Client: What surface of this DNA-packaging protein does my minibinder cover?

The target sequence is MEELIRLTKQSLSIISTARLKDNEIELLIKAGIADLKRLGINASEMTEDSLIQSAIIMFVKSNFGNTDIKEKELAQNTNSLLCNNLSLSSEYKIKEEVDNNA

The starting binder is SSRRRRRRQLEAALEQQDRFREFLREVADDDDDGDDSSLSYRLSYELLYRVLSEAVRLLRRLAAAEAQ

Modelled complex:
């Protein structure tokens, strides 16, 4: 988690003025992980993977409050492409849950 | 047939993402007049280009796996 927070701050070009933004970033990272899990992607067990990290970072960037609208749109598009790529790879998908009868 | 469907999906994704990557590079060239050195323009284009390059690499690996 802390490493992912550090990478996310680095990607947002945040020499952040305060640690206040750390809480918002952490919440958005958790939301990004949950969104990937909802799509069937094994994000919570693969937070060290560069593509998983990139997908989470794009999710944060698209939802971070002070980000320019043009940057948010680009981040949203990139997140969508990453999610599609990850869904095409069996290495990144959560194992089948037939037993759970979802 | 499932191999053919998967291959078509991979080829479509490769074409789309390659075009988007080229679009980002063209936008970066047009926006970079040396007038705005703000963090937003540098991080937007550089980060997106790097991420898309990684995404295309994954698709190429998957396409190679389907060919074998």
């Amino acid at each position: 988690m802390e490493e992912l927070i550090r990478l996310t701050k680095q990607s947002l070009s945040i020499i952040s003025t305060a640690r206040l933004k750390d809480n918002e970033i952490e919440l958005l990272i958790k939301a990004g992980i949950a969104d990937l899990k909802r799509l069937g992607i094994n994000a919570s067990e693969m937070t060290e993977d560069s593509l998983i990290q990139s997908a989470i970072i794009m999710f944060v960037k698209s939802n971070f409050g002070n980000t320019d609208i043009k940057e948010k749109e680009l981040a949203q598009n990139t997140n969508s492409l990453l999610c599609n790529n990850l869904s095409l790879s069996s290495e990144y998908k959560i194992k089948e849950e037939v037993d759970n009868n979802a | 047939s499932s191999r053919r469907r998967r291959r078509r999906q991979l080829e479509a994704a490769l074409e789309q993402q390659d075009r988007f990557r080229e679009f980002l590079r063209e936008v970066a060239d047009d926006d970079d007049d040396g007038d705005d050195s703000s963090l937003s323009y540098r991080l937007s284009y550089e980060l997106l280009y790097r991420v898309l390059s990684e995404a295309v690499r994954l698709l190429r690996r998957l396409a190679a796996a389907e060919a074998q």

Consultant: A mostly helical face, where target L51, M58, L74, L81, L82 and L88 lie among polar residues such as E71 and N85. The binder lays two helices across it. Every structure and every verdict on binding here is computed, not measured. Each mutant is compared with the parent, the best design so far.

Client: What does F20Q+L58H do?

Consultant: It is more likely to bind, by the model, and becomes the parent. On the first helix, F20 lies against target L74, N77 and L81, while Q20 keeps only L81. On the second, H58 retains leucine's packing on target L51 and Y92, leaves N85 and hydrogen-bonds to S89. Histidine may suit this partly polar spot, though the mutations aren't separated.

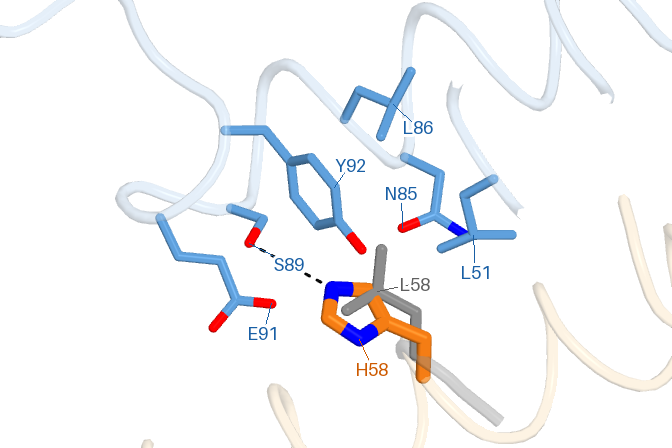
L58H beside target L51, N85, S89 and Y92, with the old side chain gray, the new one orange and target residues blue. Dashes in these pictures mark polar contacts in a single prediction; the description keeps to bonds found in a majority of the models.

Client: And S40R+V51I, on the second helix?

Consultant: The model rates it more likely to bind, so both carry forward. S40 has no lasting contact, whereas R40 forms a salt bridge with target E71, which binder Y41 now also touches. I51 keeps valine's contacts with target S54 and L82 and reaches M58. Charge pairing and fuller packing could each help.

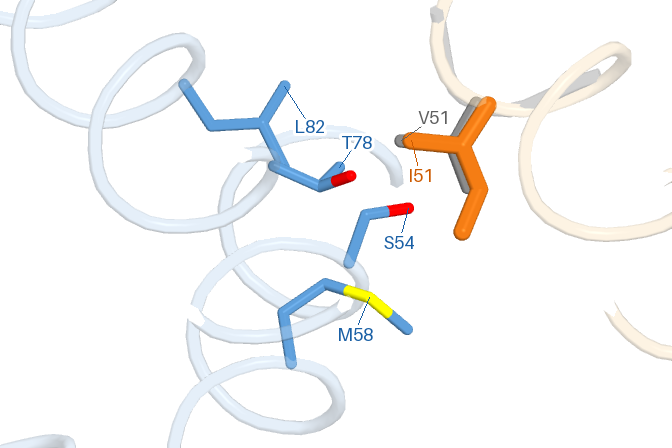
V51I among target S54, M58, T78 and L82.

Client: What about A65E?

Consultant: Binding becomes more likely, by the model, making this the parent. Neither residue, near the second helix's end, has steady target contact. Binder H58 gains a hydrogen bond to target N85, so the benefit may be indirect.

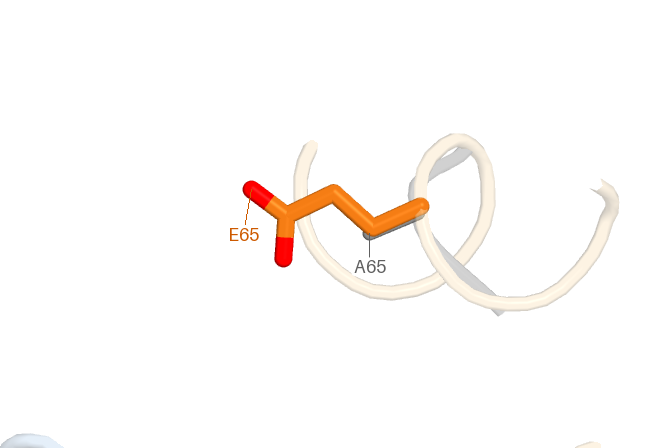
A65E, with no target residue near enough to draw.

Client: How does R6L+L39A fare?

Consultant: It is less likely to bind, by the model. R6, early in the first helix, hydrogen-bonds to the backbone of target L88, which leucine's side chain cannot do. Position 39 has no regular contact either way. The binder shifts and finds contacts around target K61, D68 and L74, but its Q9 and L10 leave L88, and its Q16 leaves L81.

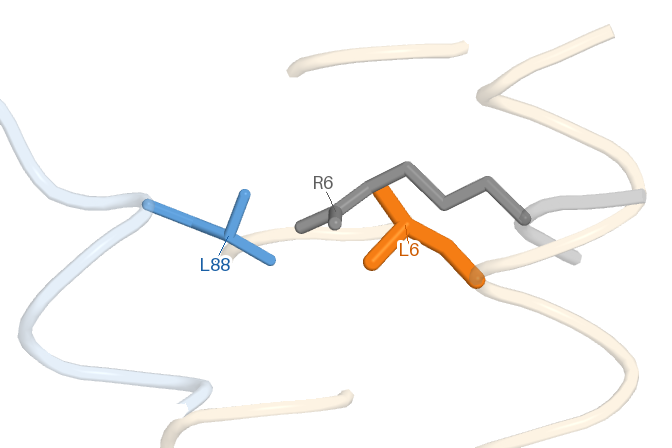
R6L near target L88, with the old binder laid onto the new pose.

Client: And R6L+A67Q?

Consultant: The model again finds binding less likely. Position 67, at the binder's tip, holds no contact before or after. L6 only grazes target L88, and the binder shifts with the same losses. R6L is the shared mutation, which suggests that arginine pins down this end.

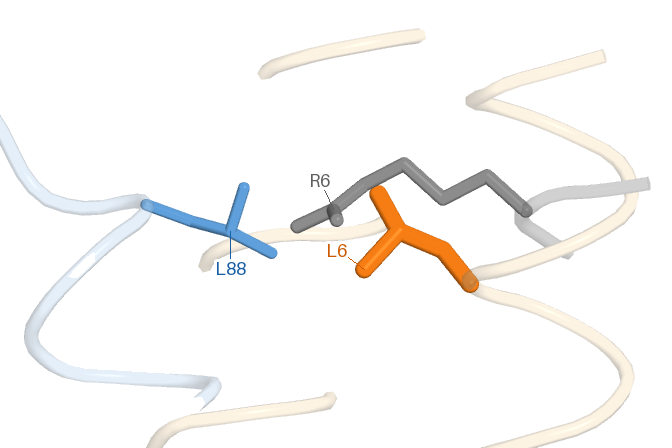
R6L and target L88, with the old binder superimposed on the new pose.

Client: What happens with R6L+Q17N+D36A?

Consultant: It is far less likely to bind, by the model, and cannot be placed reliably. In the parent, R6 holds target L88, and Q17 on the first helix packs against target L81 and hydrogen-bonds to its backbone and to N85. D36 has no steady partner. Disturbing both sites together may be too costly.

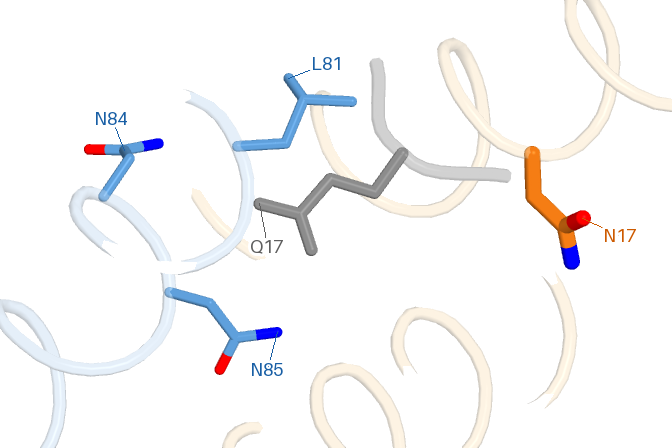
Q17N near target L81, N84 and N85, with the mutant laid onto the parent's pose.

Client: What does L24M do?

Consultant: The predicted likelihood of binding drops sharply, and no dependable pose emerges. L24, on the first helix, only brushes target L74, so its contacts don't explain a loss this large.

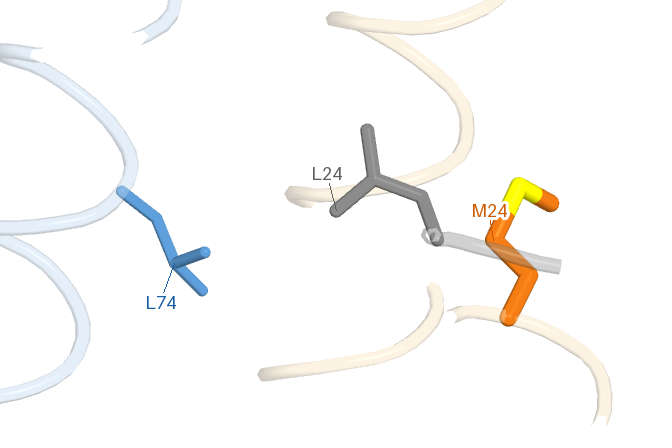
L24M near target L74, with the mutant overlaid on the parent's pose.

Client: And Q16M?

Consultant: Much less likely to bind, by the model, with its placement uncertain. Q16, also on the first helix, rests against target L81. Methionine might seem a natural neighbor for leucine, but perhaps this position needs glutamine's polar end.

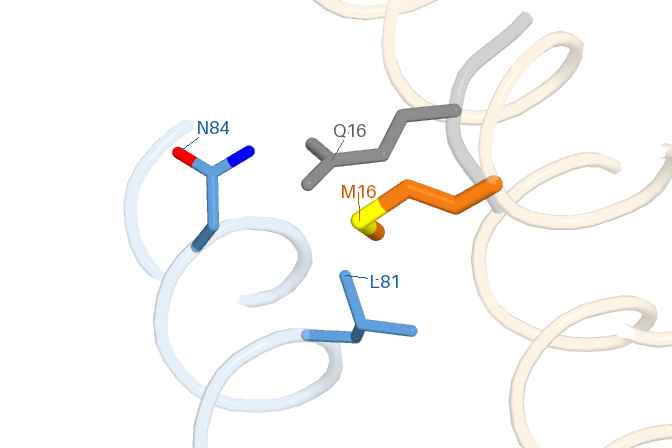
Q16M near target L81 and N84, with the mutant set onto the parent's pose.

Client: How about Q17N+L43M?

Consultant: The model makes it far less likely to bind. The shorter N17 keeps the hydrogen bond to target N85 but loses both packing and backbone bonding to L81. Position 43, on the second helix, has no steady contact either way. Binder L52 gains target T78, while binder A55 and H58 lose their bonds to N85. A looser hold here may matter, though neither mutation is isolated.

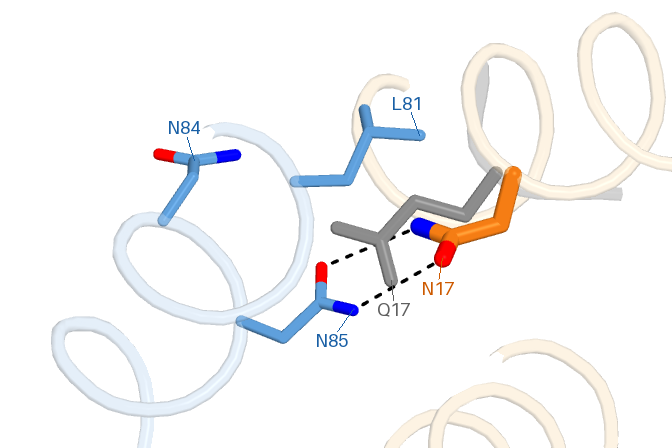
Q17N beside target L81, N84 and N85.

Client: What comes of L48F+L52F+A55V?

Consultant: Binding is far less likely, by the model, and there is no trustworthy pose. Along the second helix, L48 sits against target M58, L74 and T78, L52 skims T78 and L81, and A55 makes a backbone hydrogen bond to N85. Enlarging all three may crowd the interface.

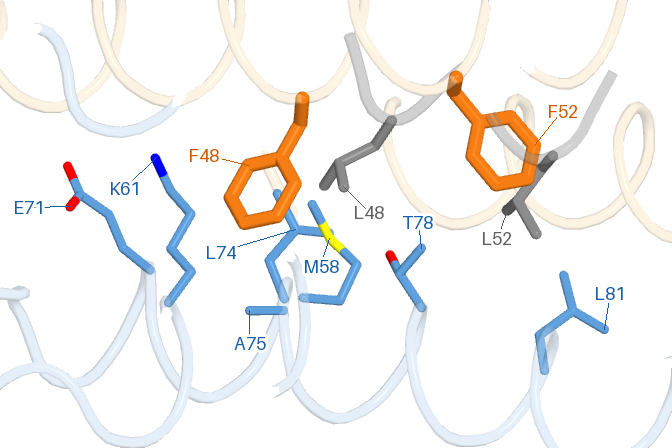
L48F and L52F with target M58, L74, T78 and L81.

Client: And Q17N+L24V+V56I?

Consultant: This mutant is more likely to bind, by the model, and takes over as parent. N17 gives up the backbone bond to target L81, but here still packs against it and bonds to N85. V24, like leucine, grazes target L74, and position 56 stays without steady contact. Binder Q20 gains a hydrogen bond to target T78, S44 gains one to K61, and F23 meets L74. These may outweigh the bonds lost from binder Y41 to target D68 and from A55 and H58 to N85. Q17N's effect evidently depends on its companions.

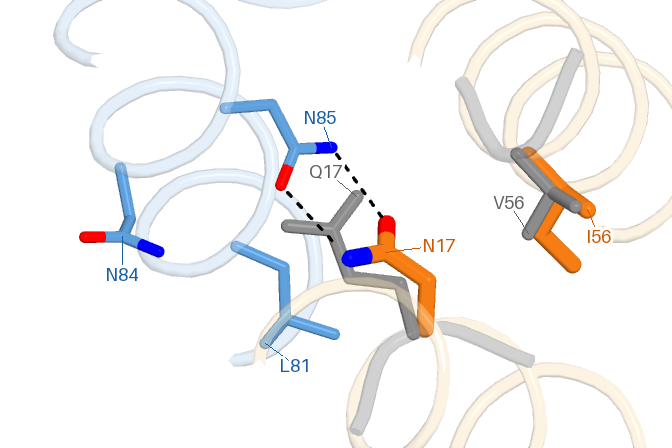
Q17N and V56I, with target L81, N84 and N85.

Client: What about D36A+R50S+R60Q?

Consultant: The model judges it less likely to bind. None of these second-helix positions has lasting target contact before or after, and binder Y41 even gains contact with target D68. The contacts leave the decline unexplained.

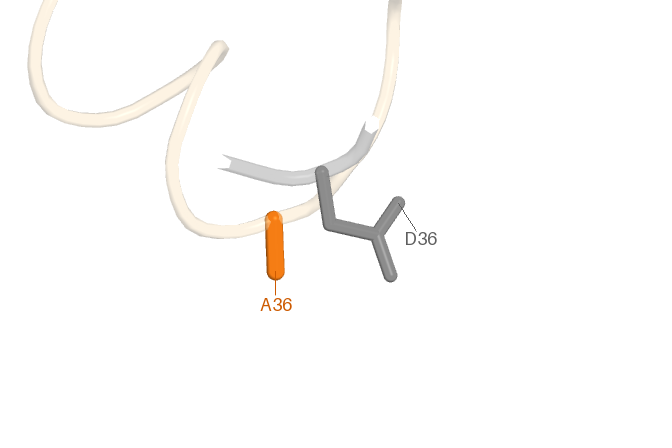
D36A, with no target residue within drawing range.

Client: How does D31L+L48V+A67Q do?

Consultant: It comes out more likely to bind, by the model, and is the new parent. L31, in the binder's loop, loses aspartate's salt bridge to target K70. V48 stays on target L74 and T78 but leaves M58, and position 67 remains free. Binder Y41 packs on and hydrogen-bonds to target D68, while Q16, Q20 and F23 lose contacts with target L81, T78 and L74, respectively. The smaller valine may seat the helix better, but the gain has no clear cause.

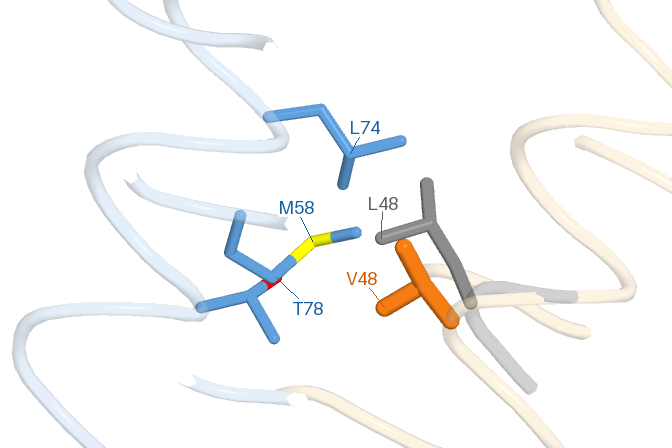
L48V beside target M58, L74 and T78.

Client: And S44V+E54F?

Consultant: Predicted binding becomes much less likely. On the second helix, S44 hydrogen-bonds to target K61 and E71, whereas valine merely rests on E71. Binder E54 hydrogen-bonds to target S50 and packs on L51, while phenylalanine hardly reaches L51. Removing these polar partners probably costs more than the hydrophobic replacements return.

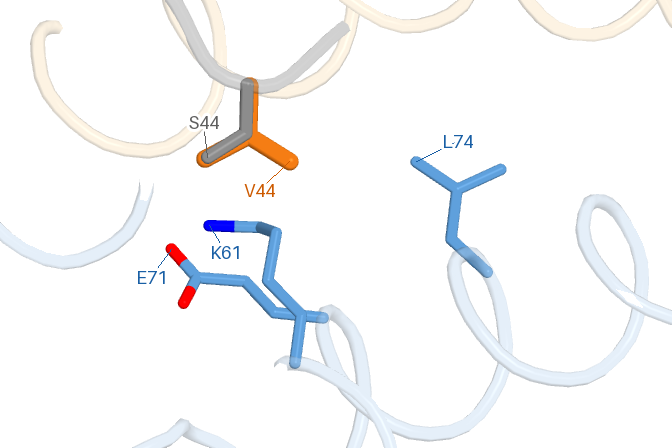
S44V near target K61, E71 and L74.

Client: What does A55L change?

Consultant: It is about as likely to bind, by the model, so the parent stays. A55 lightly touches target L51, L82 and N85, and leucine packs against the latter two. Binder Q16 gains target L81 and H58 packs on S89, but Q9 leaves L88. There seems to be room here, without a reward for filling it.

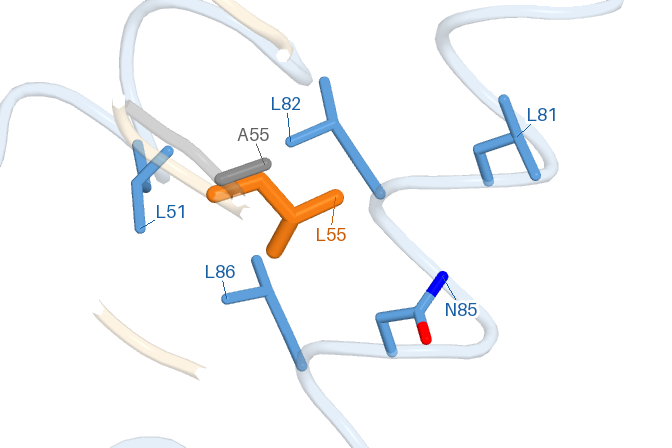
A55L among target L51, L81, L82 and N85.

Client: How about I51M+L59V+L62E?

Consultant: Far less likely to bind, by the model. Binder M51 keeps target S54 but trades L82 for M58, and V59 touches N85 as leucine does. L62 packs on target S89, and E62 adds hydrogen bonds to S89 and S90 but brings negative charge close to E91. That repulsion, or the lost L82 packing, could outweigh the new bonds.

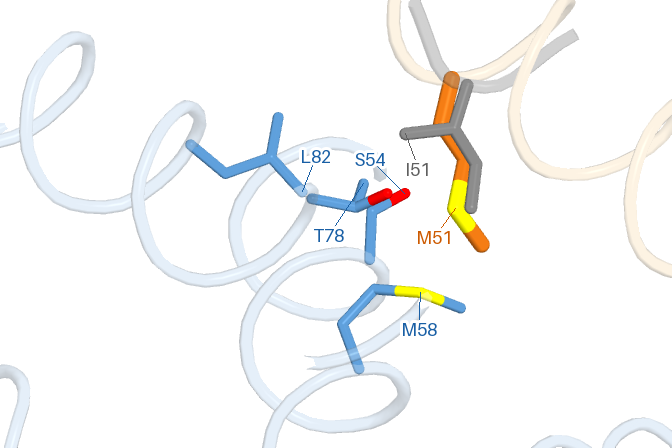
I51M among target S54, M58, T78 and L82.

Client: And N17R+L47F?

Consultant: By the model, binding is much less likely, with no reliable placement. In the parent, N17 hydrogen-bonds to target N85, and L47, on the second helix, just brushes target S11 and M58. Both replacements are larger and may not fit.

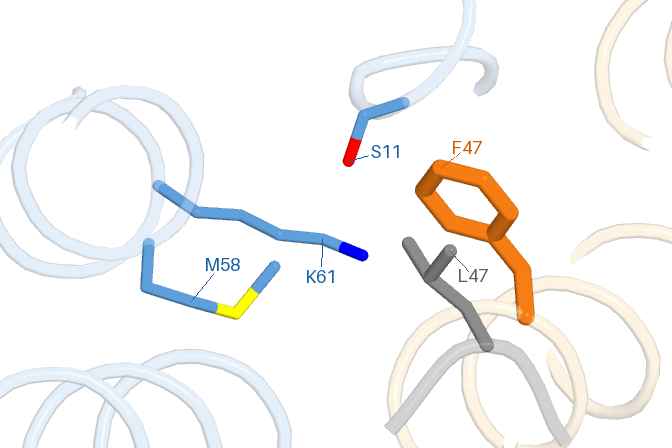
L47F near target S11, M58 and K61.

Client: Which design is best overall?

Consultant: The parent left by D31L+L48V+A67Q, which also carries F20Q+L58H, S40R+V51I, A65E and Q17N+L24V+V56I. By the model, it is far more likely to bind than the starting design, and its interface is confidently predicted.

Its sequence is SSRRRRRRQLEAALEQNDRQREFVREVADDLDDGDDSSLRYRLSYELVYRILSEAIRHLRRLAAEEQQ

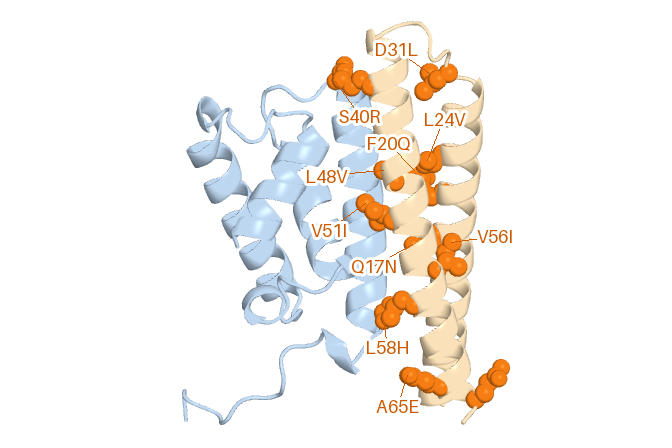
The final complex, with the target pale blue, the binder pale orange and side chains that differ from the start as orange spheres.

Client: So what does this target want from a binder?

Consultant: The predictions favor moderate hydrophobic packing flanked by polar partners, though most mutations come in groups, so individual preferences are inferred. In the middle, binder V48 and I51 supply branched side chains for target L74, T78, S54 and L82, with Y45 also on L74. At one end, binder R40, Y41 and S44 offer a positive charge and hydroxyls to target E71, D68 and K61.

Toward the other end, the amides of binder N17 and Q20 meet target N85 and L81, while E54 and H58 hydrogen-bond to target S50 and S89 and pack on L51. Binder L59 and L62 rest on target N85 and S89, and R6 bonds to the backbone of target L88, with Q9 and L10 against that leucine.

The predictions discourage leucine at binder position 6, methionine at 16 or 24, and combinations that put aromatics at 47, 48 or 52, strip the polar groups from 44 and 54, or place an acid near target E91.